Side-chain swaps in an antibody Fv against a Triticeae DUF4283 protein

The target is a DUF4283 domain-containing protein from Triticeae, and the sequence used here may be a single domain of it. The site is a patch of helix, strand and loop with both acidic and hydrophobic side chains.

Target sequence: MGAKGVLNIAWVNVSNIPLDKIHDRNIAYVGSLVGVTLDIDKATVNRPESVRIKLGCRDAEDIPIKAEGVLGGHFDNFFYSVDKTIVKNPPKEGITVS

Starting antibody Fv: VH: QVQLQESGPGLVKPSETLSLTCTVSGFSVSGRIWHWVRQAPGKGLEWLGVIDRSLKTTYNTPFTSRLTISVDTSKNQFSLKLSSVTAADTAVYYCARQGNNGLAHWGQGTLVTVSS VL: EIVLTQSPDFQSVTPKEKVTITCRASQSILPVLHWYQQKPDQSPKLLIKHATQLLSGIPSRFSGSGSGTDFTLTINSLEAEDAATYYCQQVFSSPSTFGQGTKLEIK

Structure prediction before any mutation:
């Protein structure tokens, strides 16, 4: 039953979402292109520069800088900047087993 | 802990194919994003191309007809082939891993000289 | 293709002085720009991501600013070990491109 890895958590700023399409469903979708959207920082939803989301990931360093997606029938590139990382039970195996 | 090491011939004749391999340690080559960058002696950094997590490649415009980047998961390596080389292709070649920190992991570089 | 033009190409600097390096993009790239340091015979080292975010382990005398087309790398109180060539890189649009480099030498 050993550890199979745990979901790391990163706060990520997402930019280039068209202003008229910035709402929870679309933000959650854009986060899902690169990880698991866990939460949206509601205080940032009305900012034109970026929206901050809580993203579950295997490794925050593996979060791509950009990803292509489709919103409202249009292809767009979305950009992801890791703001800070909260690592819960890191996947560094054997630190306690060895 | 991620380590990248370039390997390949240091001398290539004009018109032949330059072939390099980057061996990855500490991480699986699968599911990550890998770049090749080169630097001619005394010159700046030149981005060559990338292979993404879906194995889709994107190449810098001057190289689209000559450059191939590929992954070998069984050897945990990714590679570069540059065909029809000339003296202008003499450079130090670096492999690098892209993360959200940009190109934070680089090989130490290998000089390839194109000469008769 | 997005051209990045750095200024200056070369600068001879005195320790403890403030140094400013600029990078100008041929079109807006948001703050999707990275700064690298390269010392002789070494691989490039990432200093700053996304124009302003200092990587862990990089001295706080380094800072970055800018968005759109005009970006700046600043070294407050230069140290001798900062003598190197500095490059900006955009990853906003394919193909990715680097600036031509700025070489800093110690007087």
């Amino acid at each position: 039953m050993g550890a199979k890895g745990v979901l790391n958590i990163a706060w990520v700023n997402v930019s280039n979402i068209p202003l008229d399409k910035i709402h929870d469903r679309n933000i959650a979708y854009v986060g899902s292109l690169v990880g698991v959207t866990l939460d949206i920082d509601k205080a940032t939803v009305n900012r034109p520069e970026s929206v901050r989301i809580k993203l579950g990931c295997r490794d925050a360093e593996d979060i791509p800088i950009k990803a292509e997606g489709v919103l409202g029938g249009h292809f767009d590139n979305f950009f992801y900047s890791v703001d800070k990382t909260i690592v819960k039970n890191p996947p560094k195996e054997g630190i306690t087993v060895s | 802990q991620v380590q990248l090491q370039e390997s390949g011939p240091g001398l290539v004749k004009p018109s032949e194919t330059l072939s390099l391999t980057c061996t990855v340690s500490g991480f699986s080559v699968s599911g990550r994003i890998w770049h090749w960058v080169r630097q001619a002696p005394g010159k700046g950094l030149e981005w060559l191309g990338v292979i993404d997590r879906s194995l889709k490649t994107t190449y810098n415009t001057p190289f689209t007809s000559r450059l191939t980047i590929s992954v070998d998961t069984s050897k945990n390596q990714f590679s570069l082939k540059l065909s029809s080389v000339t003296a202008a292709d003499t450079a130090v070649y670096y492999c690098a891993r892209q993360g959200n920190n940009g190109l934070a992991h680089w090989g130490q570089g290998t000089l390839v000289t194109v000469s008769s | 293709e997005i051209v990045l033009t750095q200024s200056p190409d070369f600068q001879s600097v005195t320790p403890k002085e403030k140094v400013t390096i600029t990078c100008r993009a041929s079109q807006s790239i948001l703050p999707v720009l990275h700064w690298y340091q390269q010392k002789p015979d070494q691989s490039p080292k990432l200093l700053i991501k996304h124009a302003t975010q200092l990587l862990s382990g990089i001295p706080s005398r380094f800072s970055g600013s800018g968005s759109g087309t005009d970006f700046t790398l600043t070294i407050n109180s230069l140290e001798a070990e900062d003598a190197a060539t500095y490059y900006c890189q955009q990853v906003f649009s394919s193909p990715s491109t680097f600036g031509q480099g700025t070489k800093l030498e110690i007087k």

On the target, Ala60, Glu61 and Asp62 form a helical stretch that leads into a loop of Ile63, Pro64 and Ile65. Strands supply Asn13, Ser15, Lys66 and Phe79 through Val82, while Asn16 and Glu49 lie in loops. Binder residues are labelled VH or VL, and unlabelled residues belong to the target. Numbering runs sequentially along each chain.

All structures here are computed, and each change in binding reflects how a predictive model rates the variant's interface, with nothing measured. Each step makes one or two swaps in the template, meaning the best design so far.

Step 1. When VH Gly99His and VH Asn100Thr are introduced into CDR-H3, the predicted complex is far weaker. In the template, VH Gly99 only grazes Glu61, but VH Asn100 pairs its backbone with that of Glu61, hydrogen-bonds to the backbones of Ile63 and Val82, and rests against Val82. The variant cannot be placed reliably on the target. Threonine may fail to reproduce those bonds, or histidine may crowd the helix, and the paired swap cannot tell these apart. The starting design remains the template.

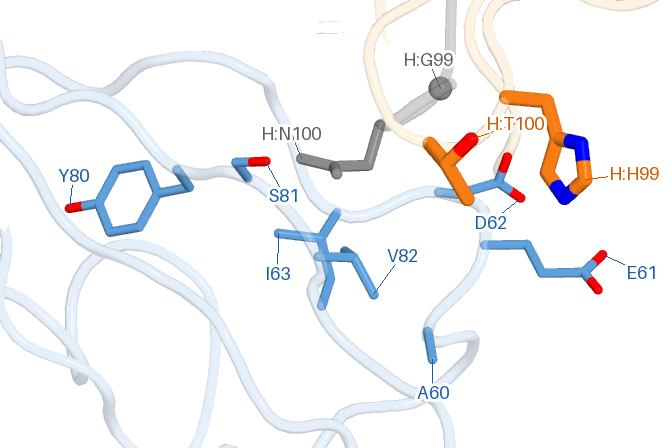
VH Gly99His and VH Asn100Thr near target Ala60 to Ile63 and Tyr80 to Val82, with old side chains gray, new ones orange and target residues blue. The close-ups each come from a single predicted structure, whose polar contacts are dashed; some don't hold up in repeat predictions, and the text doesn't count them.

Step 2. Given VL Val91Leu in CDR-L3, the variant is expected to surpass the template in binding. Both side chains lie against Ile65, although the position loses its backbone hydrogen bond to Lys66. Elsewhere, VL His50 now meets Ile65, and VH Asn100 adds a hydrogen bond to the Pro64 backbone. The longer leucine may fit the hydrophobic surface of Ile65 better and let neighbouring loops settle around it. This variant becomes the template.

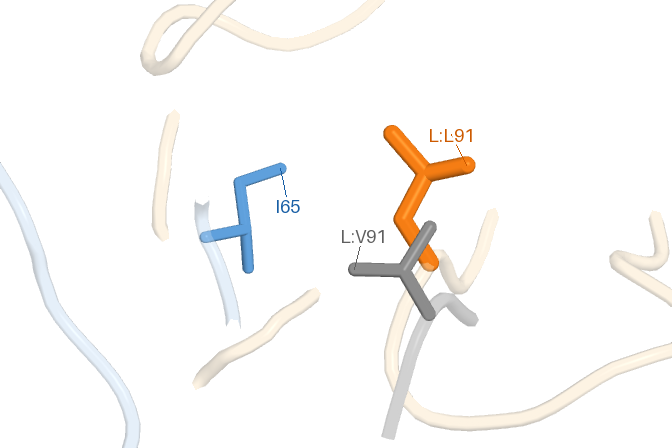
VL Val91Leu beside target Ile65.

Step 3. Once VL Val32Leu in CDR-L1 and VL Phe92Gln in CDR-L3 are in the sequence, affinity is predicted to be lower. VL Leu32 still touches Phe79, as the valine does. VL Gln92, however, only skims Phe79 and Lys66, whereas the phenylalanine packs against the first and makes a backbone hydrogen bond to the second. The contacts gained in step 2 also disappear, while VL His50 picks up a hydrogen bond to Ser81. Taking an aromatic partner away from Phe79 is a plausible cause, but either swap could contribute. Neither is kept.

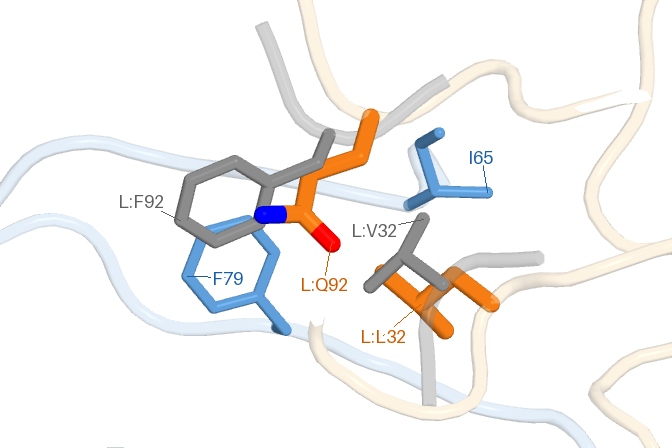
VL Val32Leu and VL Phe92Gln with target Ile65 and Phe79.

Step 4. For VH Gly99Leu, the model reports severely impaired binding. The glycine sits at the edge of contact with Glu61 and Ile65, and with leucine there no dependable complex emerges. A bulky, purely nonpolar side chain is probably hard to accommodate next to the charged Glu61. The template is unchanged.

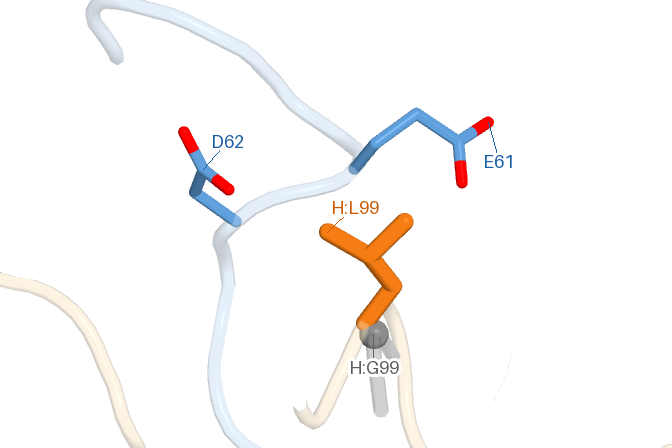
VH Gly99Leu with target Glu61 and Asp62.

Step 5. The binding outlook for VH Arg53Lys with VH Leu55Gly, both in CDR-H2, is computed to be neutral. VH Lys53 preserves the arginine's hydrogen bond to the Asp62 backbone but gives up its packing against Pro64. VH position 55 has no lasting contact as either leucine or glycine. It seems that another long, positive donor can serve at VH 53, and that the Pro64 contact counts for little. The template stays.

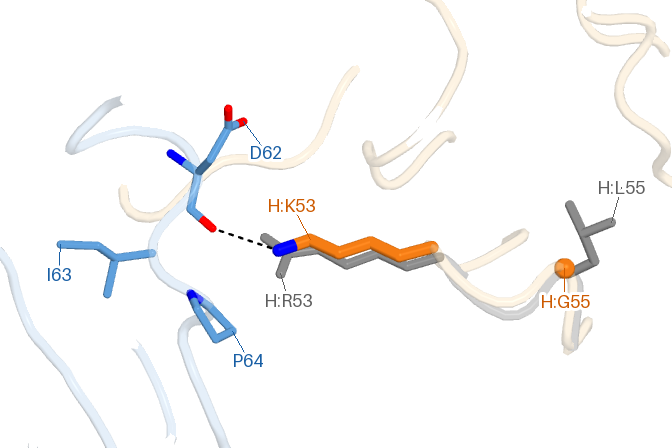
VH Arg53Lys and VH Leu55Gly with target Asp62, Ile63 and Pro64.

Step 6. Versus the template, the VH Arg97Gln variant is predicted to be the weaker binder. This CDR-H3 arginine forms a salt bridge with Asp62. Glutamine, shorter and uncharged, finds no steady partner, and the Fv sits differently on the target. The charge pair therefore appears to help fix the binder's orientation on the acidic helix. The arginine is retained.

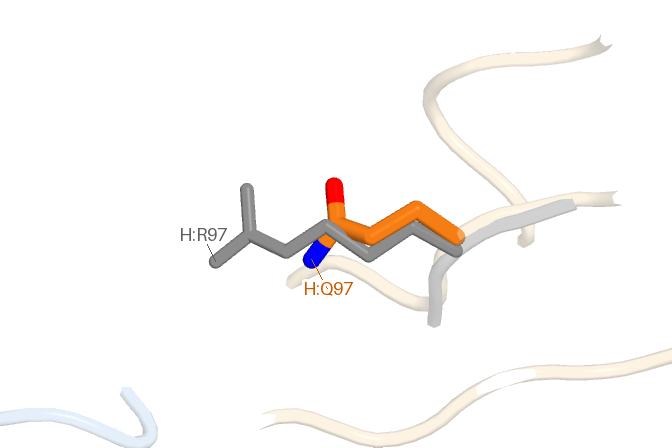
VH Arg97Gln, with the earlier binder superimposed on the new pose and no target residue near enough to draw.

Step 7. When VH Asn101Tyr is introduced into CDR-H3, the modelled complex is much weaker. The asparagine hydrogen-bonds to Glu61, whereas the tyrosine variant has no well-defined binding position. A large ring probably cannot occupy the space of a compact amide or put its polar group in the same place. The swap is dropped.

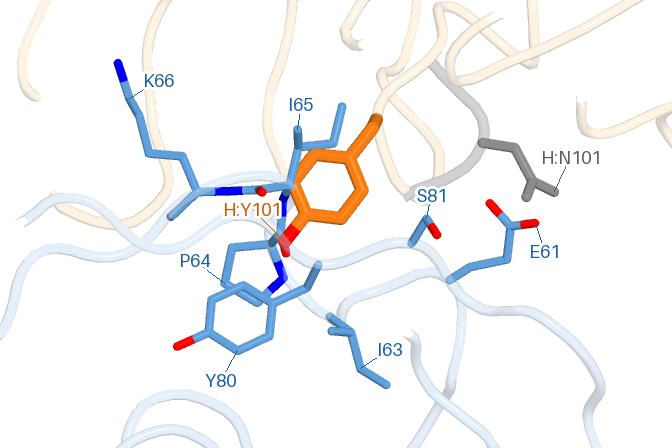
VH Asn101Tyr overlaid on the template's pose, with target Glu61, Ile63 to Lys66, Tyr80 and Ser81.

Step 8. Given VL Val32Lys, the variant is expected to fall far short of the template in binding. The CDR-L1 valine offers a small hydrophobic surface to the ring of Phe79. With lysine, the placement of the Fv is too uncertain to read contacts from. A likely reason is the cost of burying a long, charged side chain at a nonpolar contact. The valine stays.

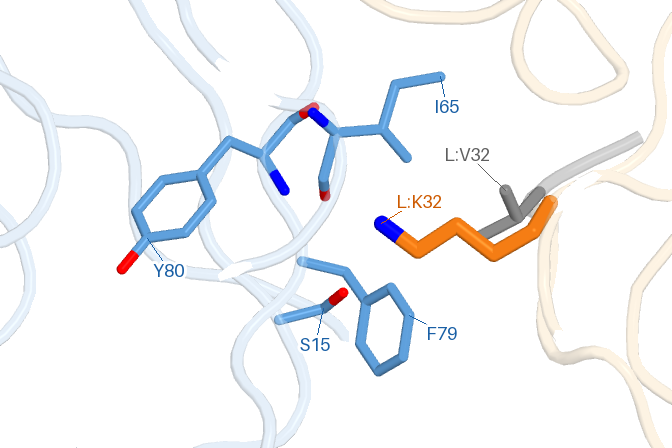
VL Val32Lys overlaid on the template's pose, with target Ser15, Ile65, Phe79 and Tyr80.

Step 9. Once VH Gly102Asp in CDR-H3 and VL Phe92Leu in CDR-L3 are in place, predicted affinity is far lower. In the template, VH Gly102 brushes Ile65, while VL Phe92 leans on Phe79 and bonds through its backbone to Lys66. The variant yields no trustworthy arrangement. Aspartate may bring an unwelcome charge close to Ile65, and leucine may cover Phe79 less well than a ring does, but their shares cannot be separated. Both are left behind.

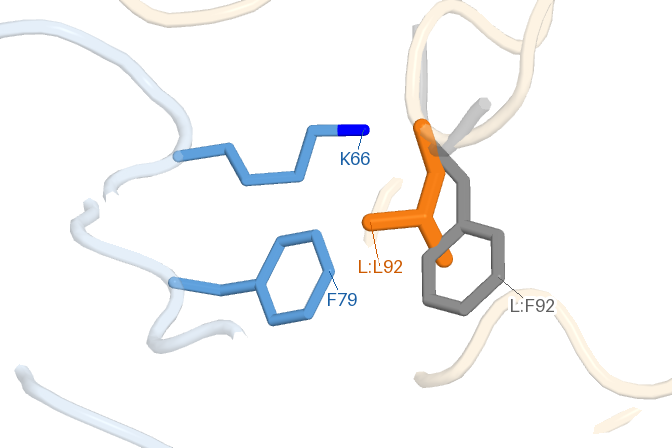
VL Phe92Leu overlaid on the template's pose, with target Lys66 and Phe79.

Step 10. The model's output for VH Arg97Phe is greatly impaired binding. Phenylalanine cannot replace the arginine's salt bridge to Asp62, and the Fv is no longer docked with any certainty. Together with step 6, this suggests that the position needs a positive charge, and that a rigid hydrophobic ring suits the acidic surface even less than a neutral amide. The template holds.

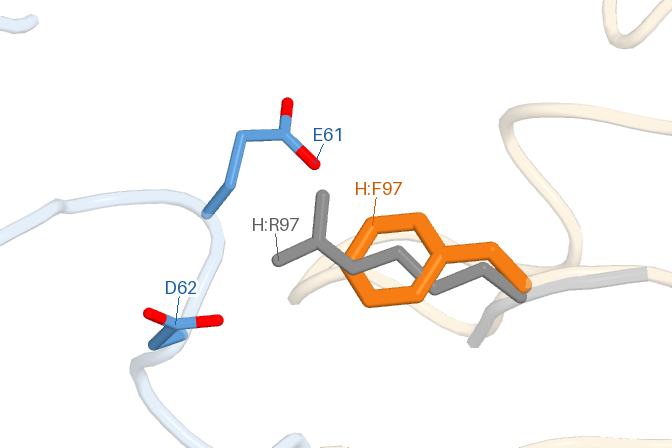
VH Arg97Phe overlaid on the template's pose, with target Glu61 and Asp62.

Step 11. For VH Gly99Val, the predicted binding outlook is strongly negative. The glycine lightly touches Glu61 and Ile65, and the valine variant, like the leucine one, lacks a reliable bound structure. Making the nonpolar side chain smaller is evidently not enough, perhaps because it still offers nothing to the nearby carboxylate. The swap is not kept.

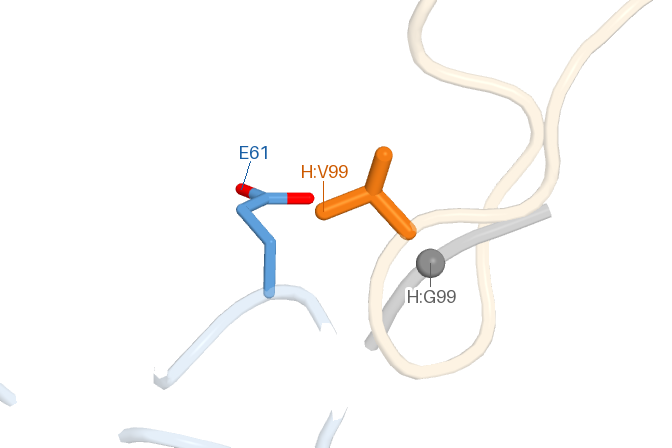
VH Gly99Val overlaid on the template's pose, with target Glu61.

Step 12. Compared with the template, the VL Pro31Lys variant is predicted to be a much stronger binder. The CDR-L1 proline has no regular contact with the target, while the lysine just reaches Glu49. Elsewhere, VH Arg53 loses its packing against Pro64. Attraction between opposite charges may help, as may freeing the loop from proline's constraint, but these contacts alone do not explain so large a gain. The variant becomes the template, carrying VL Leu91 and VL Lys31.

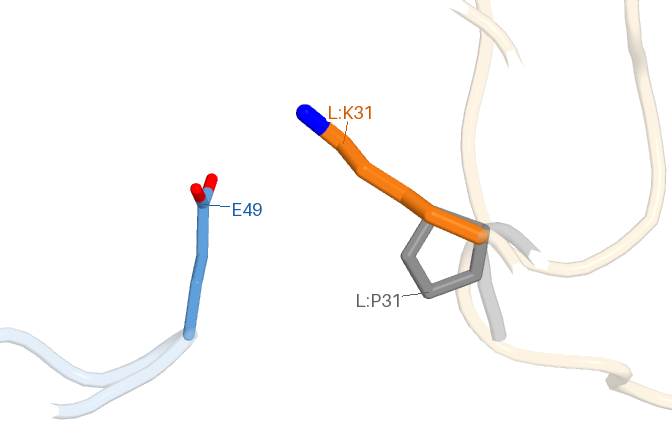
VL Pro31Lys beside target Glu49.

Step 13. When VL Lys49Ala in the framework and VL Phe92Leu in CDR-L3 are introduced, the computed complex is far weaker. Alanine loses the lysine's faint contact with Val82. VL Leu92 still meets Phe79 but lacks the backbone bond to Lys66. The disturbance spreads: VL Leu30 leaves Asn16, VL Leu91 leaves Ile65, VL Val32 moves from Phe79 to Ile65, and VH Asn101 comes against Lys84. The VL loops appear to slip out of register, though neither swap can be blamed alone. The template is unchanged.

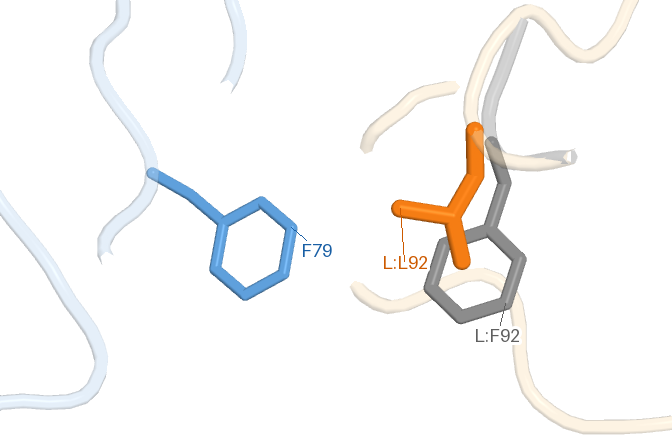
VL Phe92Leu with target Phe79, the earlier binder superimposed on the new pose.

Step 14. Given VL Leu91Tyr, binding is expected to fall well below that of the template. The leucine lies against Ile65, but the tyrosine rests on Lys66 instead. VH Gln98 gains contact with Ile65 and VH Asn100 gains a backbone pairing with Ile63, while VH Arg53 loses its bond to the Asp62 backbone. The ring is probably too large for the leucine's place, and new contacts elsewhere do not guarantee a better interface. The leucine is retained.

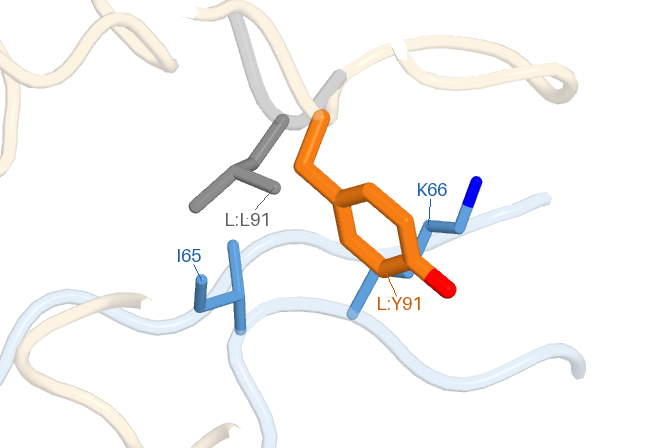
VL Leu91Tyr with target Ile65 and Lys66.

Step 15. Once VH Gly99Thr in CDR-H3 and VL Leu54Ser in CDR-L2 are in the sequence, affinity is predicted to be higher. VH Thr99 packs against Glu61, which the glycine only grazes, and VL position 54 has no steady contact before or after. VH Arg53 regains Pro64, while VH Asn100 loses its bond to that residue's backbone. Threonine is shaped much like the valine of step 11, so its hydroxyl may be what makes it acceptable beside an acid. However, the template has changed since then, and the serine could act indirectly, so the credit belongs to the pair. Both swaps enter the template.

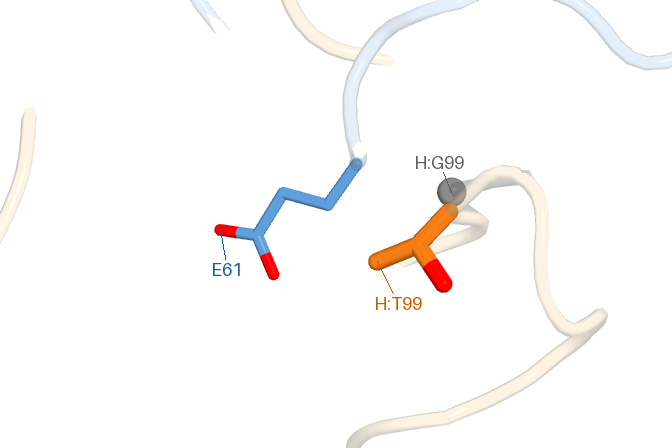
VH Gly99Thr beside target Glu61.

Step 16. For VL Ser94Asp in CDR-L3, the model returns essentially unaltered binding. The serine hardly reaches Lys66, whereas the aspartate forms a salt bridge with it. Meanwhile, VL Gln53 loses its hydrogen bond to Ser81. The changes may cancel, or the new bridge may only just repay the cost of stripping water from its charges. The template keeps its serine.

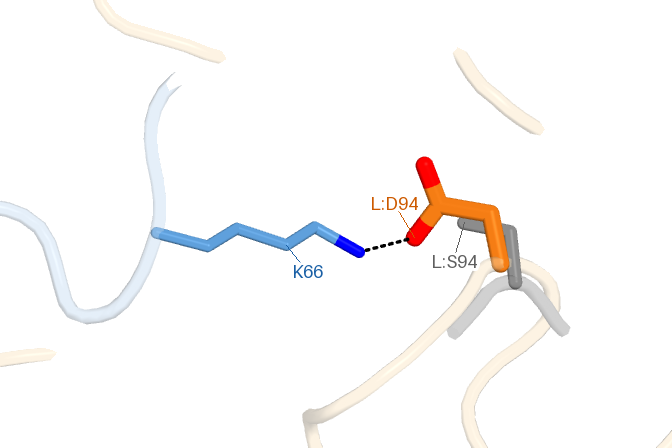
VL Ser94Asp beside target Lys66.

Step 17. The modelled binding outlook for VL Leu91Ile is about neutral. Isoleucine meets Ile65 as leucine does. VH Asn100 recovers its bond to the Pro64 backbone, while hydrogen bonds from VL Lys49 to the Val82 backbone and from VL Gln53 to Ser81 are lost. At this size, aliphatic character seems to matter more than where the side chain branches. The template stays as it is.

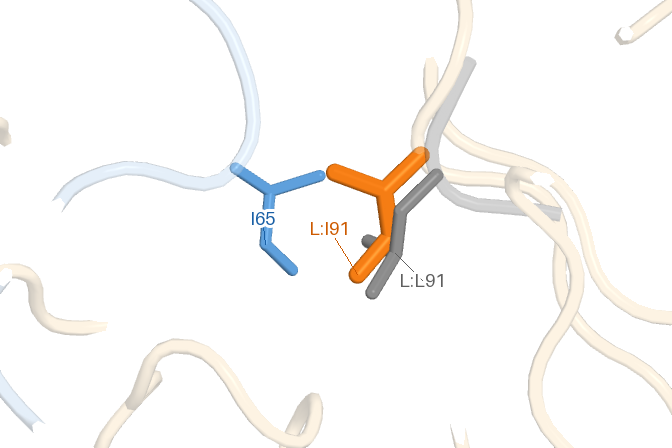
VL Leu91Ile beside target Ile65.

The highest-ranked design is the template from step 15, which combines VH Gly99Thr with VL Pro31Lys, VL Leu54Ser and VL Val91Leu. It is predicted to bind far better than the start, and its interface is modelled with confidence.

Its sequence: VH: QVQLQESGPGLVKPSETLSLTCTVSGFSVSGRIWHWVRQAPGKGLEWLGVIDRSLKTTYNTPFTSRLTISVDTSKNQFSLKLSSVTAADTAVYYCARQTNNGLAHWGQGTLVTVSS VL: EIVLTQSPDFQSVTPKEKVTITCRASQSILKVLHWYQQKPDQSPKLLIKHATQSLSGIPSRFSGSGSGTDFTLTINSLEAEDAATYYCQQLFSSPSTFGQGTKLEIK

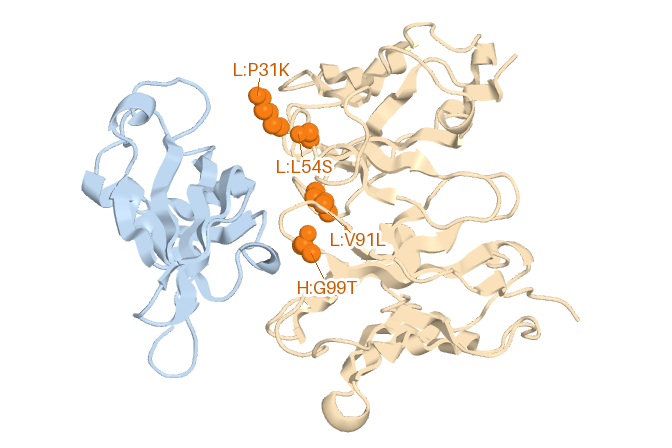
The whole final complex, with the target pale blue, the binder pale orange and side chains that differ from the start as orange spheres.

Against this target, the predictions favor positive side chains facing the acidic residues. In the final model, VH Arg97 forms salt bridges with Glu61 and Asp62, VH Arg32 with Asp62, and VL Lys31 with Glu49, while VH Arg53, for which lysine appears to serve, bonds to the Asp62 backbone. They also favor compact polar residues in CDR-H3. VH Asn100 bonds to the backbones of Glu61, Ile63, Tyr80 and Val82, flanked by threonine or glycine at VH 99 and asparagine at VH 101.

Around Ile65 and Phe79, the preference is for well-fitted hydrophobic side chains: leucine or isoleucine at VL 91 for Ile65, and VL Leu30, VL Val32 and VL Phe92 for Phe79. Every variant lacking VL Phe92 ranks lower, though each also carries a second swap. VL Lys49, VL His50 and VL Gln53 line the strand at Ser81 and Val82. The predictions argue against removing the charge at VH 97, placing leucine or valine at VH 99, putting tyrosine at VH 101 or VL 91, and setting a lysine against Phe79 at VL 32.